Q: The target is a STAS domain-containing protein from Amycolatopsis magusensis, with this sequence: MNTLTVATKTSSEGAVLVVAGDLDFASAPLVREALEGVQVTAGQSLVLDLGGMTFCDSGGLTALVAARHQAVEAGAEIVLAAVPEHTRRILKLVGLESLFVLRPQA

The starting design is a minibinder with this sequence: SKEKEKEKRRILERFREAQERDIEYKKARAEKYGEKGKERVKKIEEEYEEQEEIFEEELDKVFQ

Modelled complex:
Amino acid sequence: MNTLTVATKTSSEGAVLVVAGDLDFASAPLVREALEGVQVTAGQSLVLDLGGMTFCDSGGLTALVAARHQAVEAGAEIVLAAVPEHTRRILKLVGLESLFVLRPQA
Amino acid sequence: SKEKEKEKRRILERFREAQERDIEYKKARAEKYGEKGKERVKKIEEEYEEQEEIFEEELDKVFQ
Repeated sequence: MNTLTVATKTSSEGAVLVVAGDLDFASAPLVREALEGVQVTAGQSLVLDLGGMTFCDSGGLTALVAARHQAVEAGAEIVLAAVPEHTRRILKLVGLESLFVLRPQA
Repeated sequence: SKEKEKEKRRILERFREAQERDIEYKKARAEKYGEKGKERVKKIEEEYEEQEEIFEEELDKVFQ
């Protein structure tokens, strides 16, 4: 799968970005573009639902870190939901896992 | 703090290691295609240099 899609859901609890497809350097800008259209505030959560993500390499990690920065700047919680095992392994390998709250389901 | 700076450096080092694996995989596939493969390898190298810069910038924001 070479196409990435990002769908945004908003509510009083914050925002959920549903990421599906391959997340790499070429597609990472699509996540950053989606983040530009999202506002979260203190007490809310920014959730990245990664359950539909079929691939993630080193080039895709920039988007996850950018999402974290946006959440932290707003005083919101950053959550990665339904992280595929392959992606969780690269997060651990690089040392980024502790920067996120990991949740098994969106 | 010194602990945050140390953690940032550790993450950057490991990111570069993961990049090297990704680059080697892509270069091996590209080299199968002769002259066109050499052009692809050069583009791959340039893209990964840009990726590292962008990642470091984002990581700096985390550890400010």

A: All structures and outcomes here are computed rather than measured, with each swap's effect inferred from a prediction of the interface.

Q: I11, in the binder's first helix, packs on the target's G95 and L96. How is I11F predicted to affect complex formation?

A: Complex formation is predicted to be strongly disfavoured, so I11 stays. The phenylalanine keeps those contacts and reaches the target's L99, but the binder's V62 loses its own contact with L99. The ring may be too bulky for this spot, displacing a neighbour as it makes room.

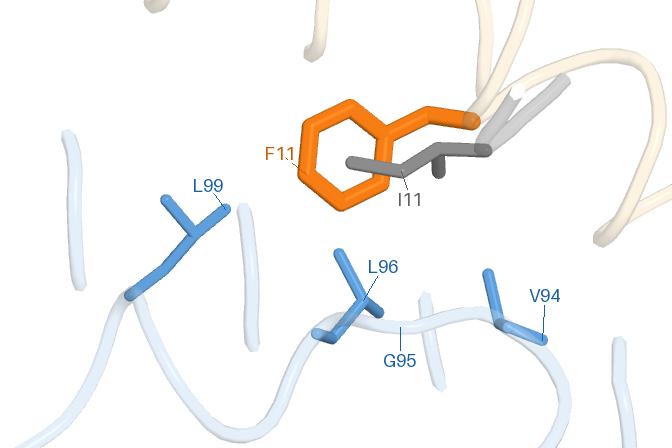
I11F beside the target's G95, L96 and L99, with the old side chain gray, the new one orange and target residues blue. Throughout, dashed lines are the polar contacts of just the one model drawn; the text counts only contacts that most of the models share.

Q: The binder's E58, in the second helix, lies against the target's V65 and A66. Would E58W improve our hit?

A: No, it is predicted to be a lateral change and is not kept. Tryptophan retains those contacts and extends to the target's R32 and H69. Covering more surface apparently does not guarantee a better fit.

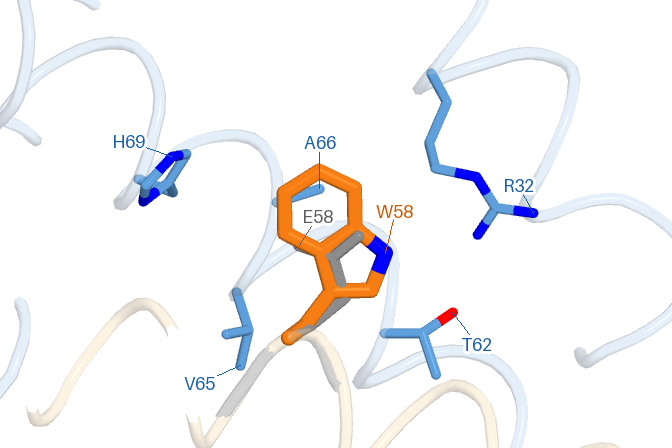
E58W with the target's R32, V65, A66 and H69.

Q: Back at the binder's I11, which rests on the target's G95 and L96, does I11Y improve affinity?

A: No, predicted affinity drops sharply, and the swap is discarded. The binder cannot be placed reliably, so there are no new contacts to describe. Together with phenylalanine, this suggests that an aromatic ring is too large here.

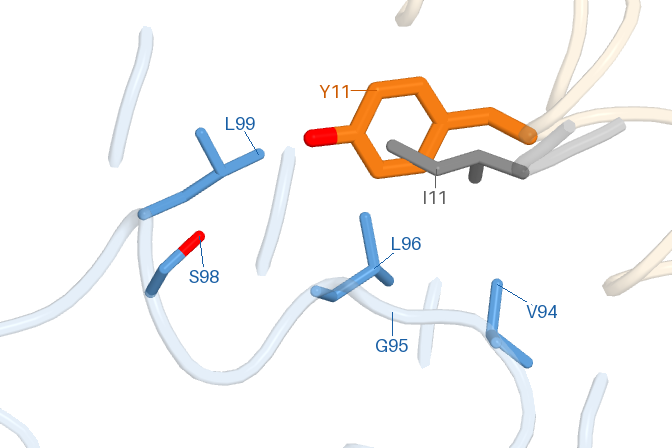
I11Y near the target's G95, L96 and L99.

Q: The binder's K61, late in the second helix, touches the target's H69. Is the K61L variant predicted to improve on the best design so far?

A: No, the two are roughly equal, and lysine stays. Leucine also leans on H69, so the contact probably needs only a stretch of hydrocarbon, which either side chain supplies.

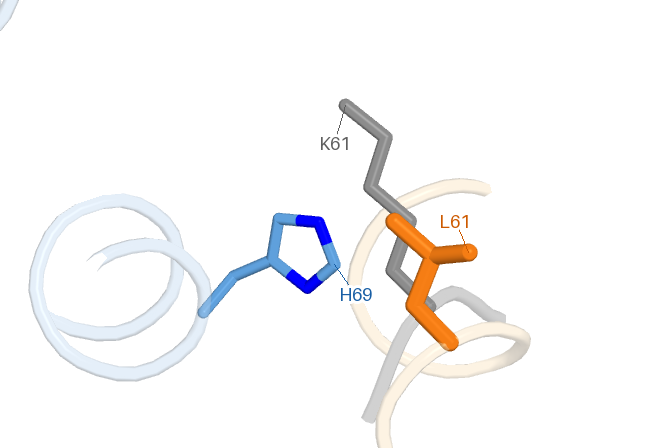
K61L beside the target's H69.

Q: K43, in the binder's second helix, has no stable contact with the target. What does K43Y do to complex formation?

A: Complex formation is predicted to be favoured, and this becomes the best design so far. The tyrosine makes no stable contact either. Elsewhere, the binder's K26 gains a salt bridge with the target's D24, and its K26 and Y48 settle against the target's F25. The benefit seems indirect, perhaps a shift in how the helices sit.

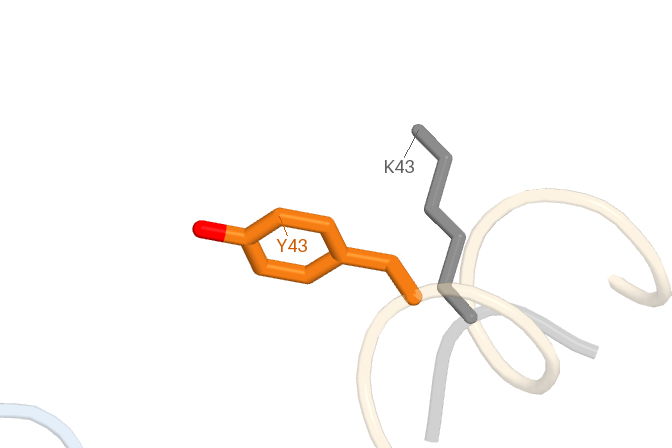
K43Y, with no target residue near enough to be drawn.

Q: The binder's D22, in the first helix, hydrogen-bonds to the side chain and backbone of the target's S58, and touches the target's D57 despite their like charges. Would adding D22E improve our hit?

A: Yes, an improvement is predicted, and it is carried forward with K43Y. Glutamate keeps the hydrogen bonds, remains close to D57 and now also packs on S58. The binder's F15 gains the target's V94, and its E50 and I54 gain F25, while the recent K26 and Y48 contacts disappear. The extra methylene may let the carboxylate reach S58 with less strain.

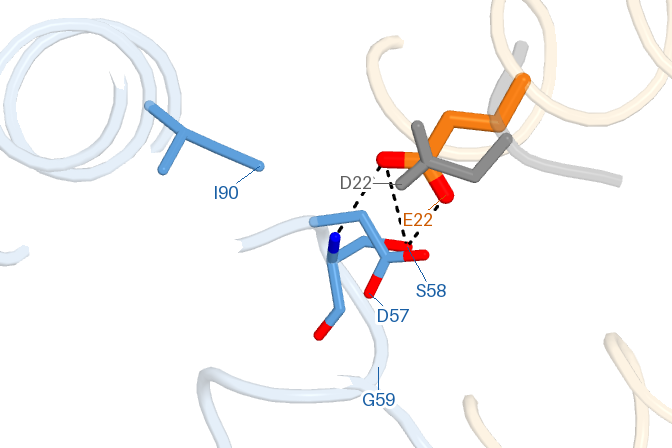
D22E with the target's D57, S58 and G59.

Q: The binder's E47, in the second helix, rests on the target's F25. Does E47K raise affinity?

A: No, predicted affinity drops, so E47 remains. Lysine still touches F25, and the binder's I54 picks up the target's T62, so the contacts do not explain the loss. A positive charge may be unwelcome in this lysine-rich part of the binder.

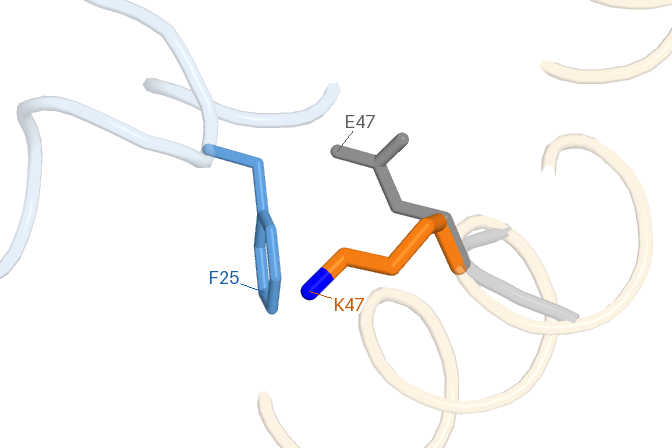
E47K beside the target's F25.

Q: Q19, in the binder's first helix, only grazes the target's S58. Is the Q19H variant predicted to beat the best design so far?

A: No, it is a large step backward and is dropped. Histidine also just brushes S58, while the binder's F15 loses the target's V94. That is little to account for so large an effect, though a rigid ring might fit poorly where flexible glutamine can adapt.

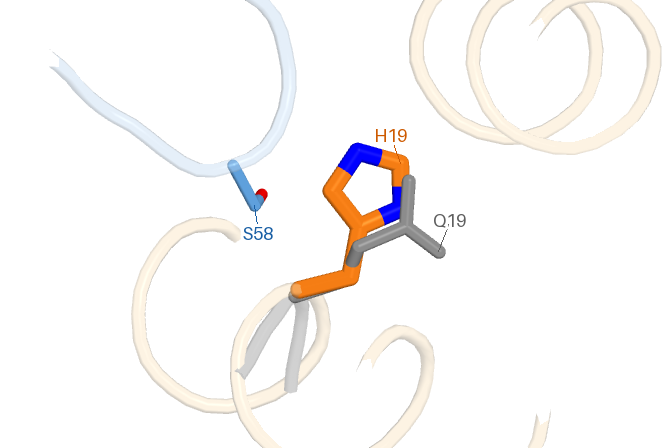
Q19H near the target's S58.

Q: The binder's E50, in the second helix, packs against the target's F25. What is the prediction for complex formation with E50K?

A: It is predicted to be essentially unaffected, and the swap is not adopted. Lysine lies on F25 too, and the binder's I54 gains the target's T62. The sign of the charge seems to matter little at this position.

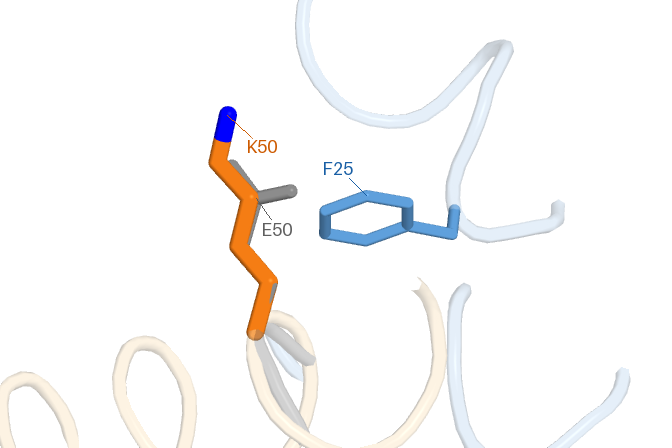
E50K beside the target's F25.

Q: V62, near the end of the binder's second helix, touches the target's L99. Would switching to the V62Q variant improve our hit?

A: No, the predicted change is lateral, so valine stays. Glutamine leaves L99, packs on the target's V65 and H69, and hydrogen-bonds to R68 and the backbone of V65. The polar contacts may simply offset the lost hydrophobic one.

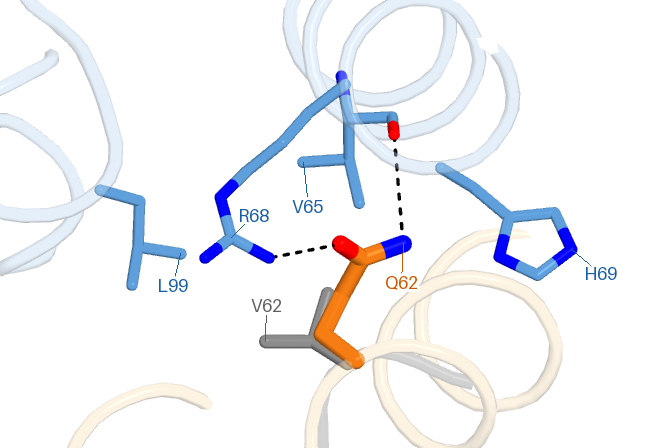
V62Q among the target's V65, R68, H69 and L99.

Q: Returning to the binder's E50 and its contact with the target's F25, does E50A improve affinity?

A: No, predicted affinity is steady, and E50 is retained. Alanine has no lasting contact with the target. Since losing the contact costs nothing evident, this position probably contributes little.

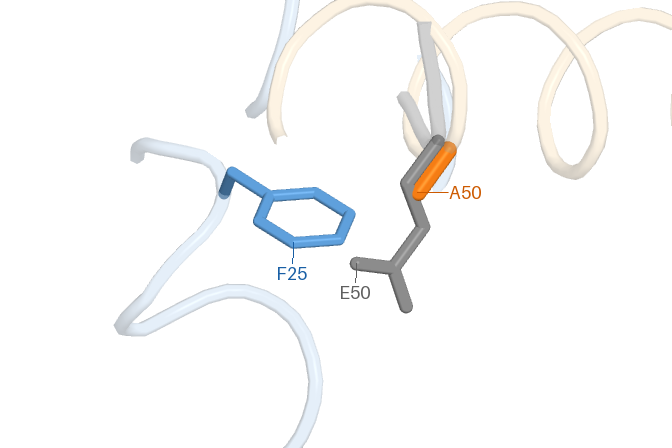
E50A near the target's F25.

Q: In the best design so far, the binder's E58 packs on the target's V65 and A66 and forms a salt bridge with its R32. Is the E58L variant predicted to be an improvement?

A: Yes, it is, and E58L joins K43Y and D22E. Leucine gives up the salt bridge and packs on V65, A66 and H69. The binder's I11, Q51 and V62 gain the target's G95, S58 and R68 respectively, while its R14 loses L93 and its F15 loses L61 and V94. A medium-sized hydrophobic side chain probably suits this largely nonpolar patch. Tryptophan also reached H69 without benefit, so shape seems to matter more than reach.

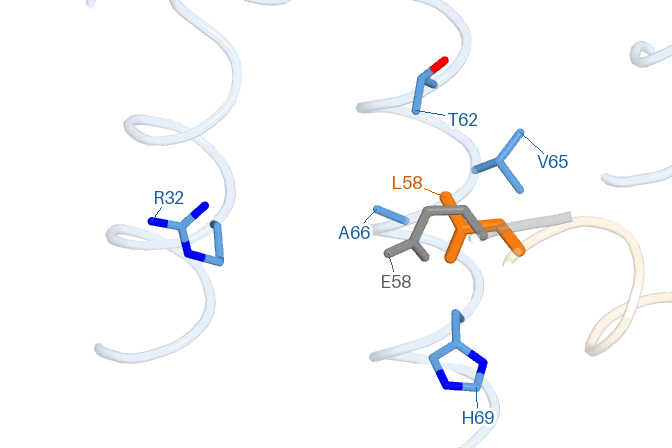
E58L with the target's R32, V65, A66 and H69.

Q: The binder's E50 still lies on the target's F25. How would E50Q affect complex formation?

A: It is predicted to leave complex formation much as it is, and is not kept. Glutamine preserves the F25 contact without the charge. With lysine and alanine also making little difference, this looks like a tolerant position.

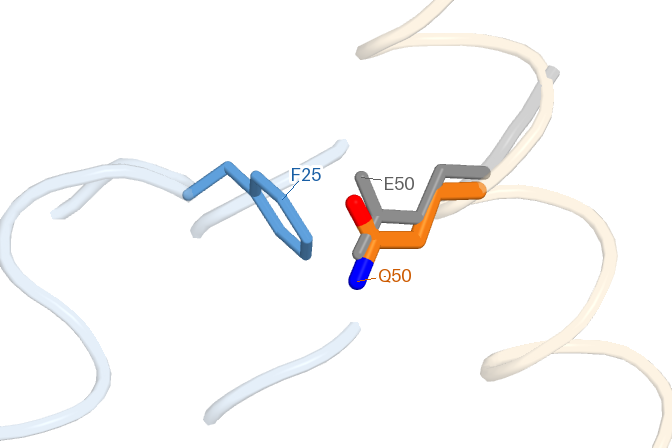
E50Q beside the target's F25.

Q: R40, in the binder's second helix, makes no lasting contact with the target. Would R40Y give us a better hit?

A: No, the prediction is a sideways move, and R40 stays. Tyrosine does not engage the target either. The gain from K43Y therefore seems particular to that position, and not a general benefit of tyrosine on this helix.

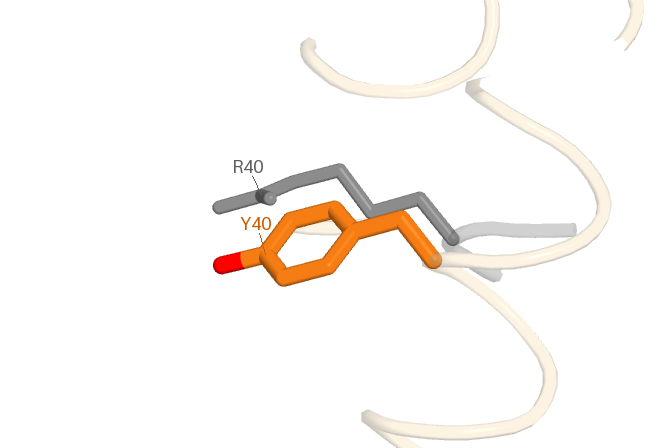
R40Y, with no target residue within drawing range.

Q: The binder's R14, in the first helix, packs on the target's V94. Does R14Q strengthen binding?

A: No, predicted affinity holds steady, so arginine remains. Glutamine touches V94 as well. The contact probably relies on the side chain's hydrocarbon stem and has little use for the charged tip.

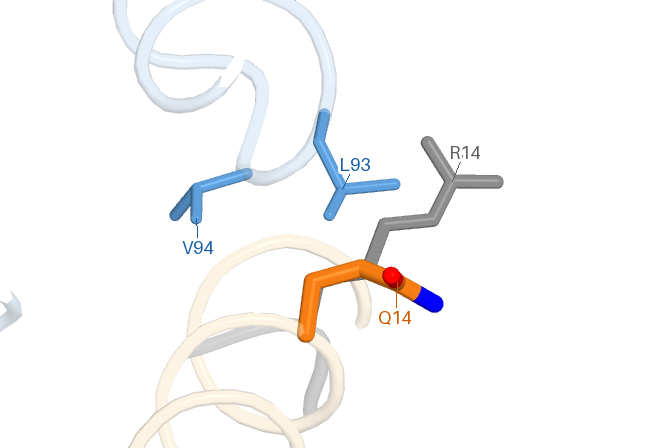
R14Q with the target's L93 and V94.

Q: The binder's E22 packs on the target's D57 and S58, hydrogen-bonding to the serine's side chain and backbone while sitting near the aspartate's like charge. Is the E22H variant predicted to improve on the best design so far?

A: No, it is a step backward, and E22 stays. Histidine removes the like-charge pairing and keeps the packing and the backbone hydrogen bond, but loses the bond to the serine's side chain. The binder's Q19 now bonds to S58 and its F15 regains the target's L61, while its Q51 loses hydrogen bonds to S58 and the G59 backbone. Preserving this polar network appears to matter more than relieving the repulsion.

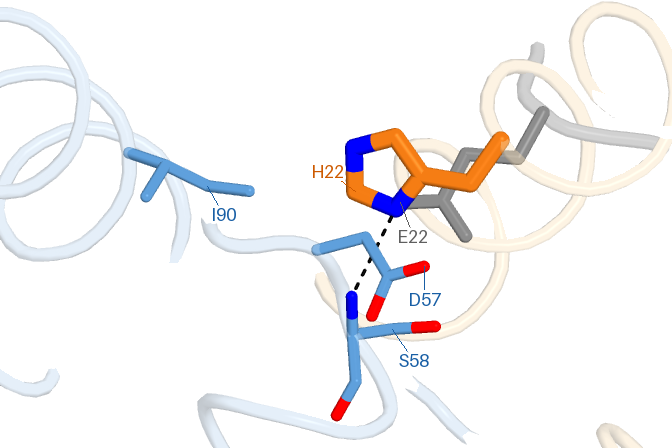
E22H with the target's D57 and S58.

Q: With K43Y, D22E and E58L in place, the binder's I11 still rests on the target's G95 and L96. What does I11Y do to complex formation in this setting?

A: Complex formation is again predicted to be strongly disfavoured, and isoleucine is kept. As before, no trustworthy bound arrangement emerges. The gains elsewhere do not compensate, which supports the idea of a size limit here.

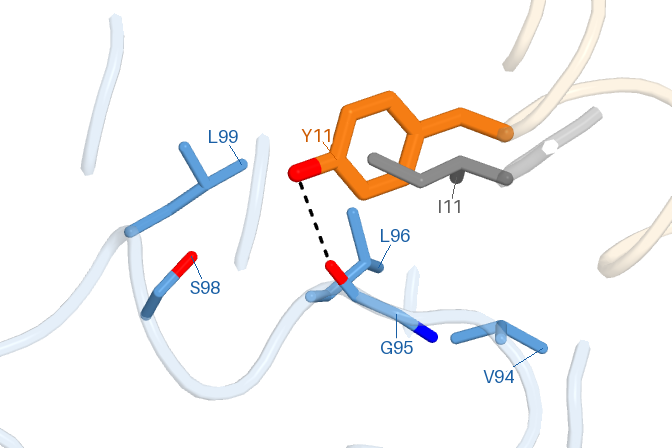
I11Y in the updated design, near the target's G95, L96 and L99.

Q: The binder's L58 sits on the target's V65, A66 and H69. Would L58I improve our hit?

A: No, a setback is predicted, so leucine stays. Isoleucine keeps V65 and A66 but trades H69 for the target's T62. The binder's V62 loses the target's R68 and L99, and its Q51 no longer packs on S58, although its R14 and F15 regain L93 and L61. Isoleucine is the same size as leucine but branches closer to the backbone, which may change how the helix lies on the target.

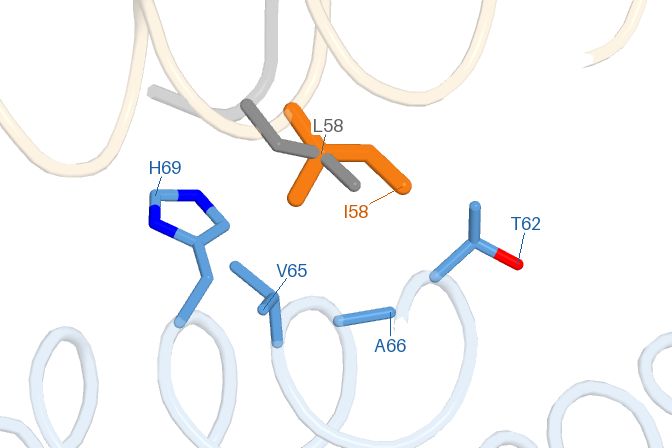
L58I with the target's T62, V65, A66 and H69.

Q: The binder's E47 touches the target's F25. Does E47A improve affinity?

A: No, predicted affinity is about the same, and the swap is not taken up. Alanine still touches F25, now joined by the binder's K26, Y43 and Y48, while its Q51 stops packing on the target's F25, S58 and G59. The negative charge seems dispensable, so the earlier loss probably came from adding lysine more than from removing glutamate.

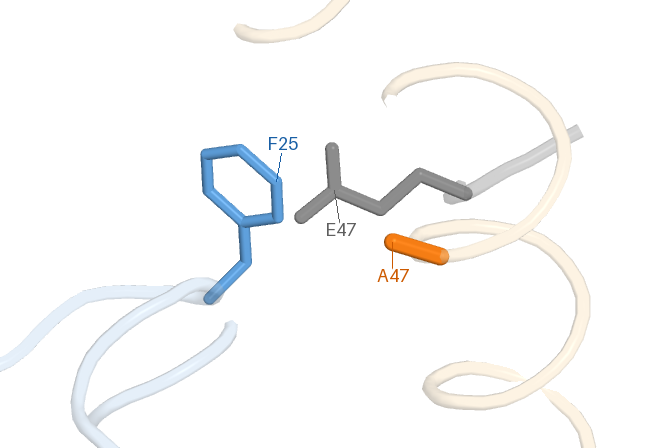
E47A beside the target's F25.

Q: Which design is best overall?

A: The one carrying K43Y, D22E and E58L. It is predicted to be far better than the starting design, and its interface is modelled with confidence. Its sequence is: SKEKEKEKRRILERFREAQEREIEYKKARAEKYGEKGKERVKYIEEEYEEQEEIFEELLDKVFQ

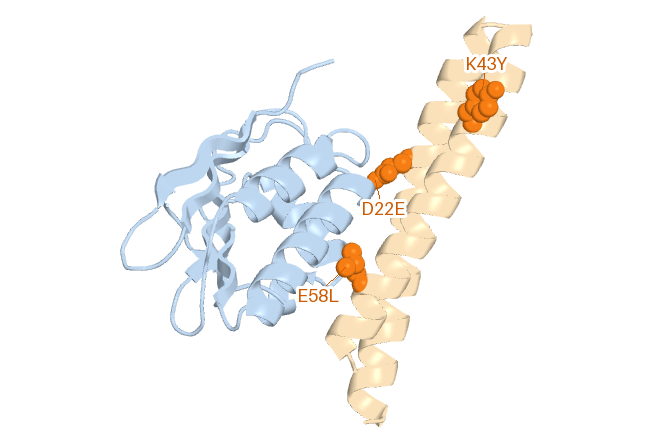
The whole final complex, with the target pale blue, the binder pale orange and the side chains that differ from the start as orange spheres.

Q: What does this target want from a binder?

A: The predictions favour well-fitted aliphatic side chains on its nonpolar patches: isoleucine at binder position 11 against the target's G95 and L96, and leucine at binder position 58 against V65, A66 and H69. At binder position 22 they favour glutamate, which hydrogen-bonds to the target's S58 even with D57 close by. Tyrosine is preferred to lysine at binder position 43, apparently for indirect reasons.

The binder's Q51 bonds to the target's S58 and G59, its F15 packs on S58, its F55 on T62 and L96, and its I54 on F25, though none of these is tested by a swap. Binder positions 14, 40, 50, 61 and 62 tolerate the replacements tried, as does 47 with alanine.

The predictions argue most strongly against aromatic rings at binder position 11 and histidine at 19. They also disfavour histidine at 22, lysine at 47 and isoleucine in place of leucine at 58.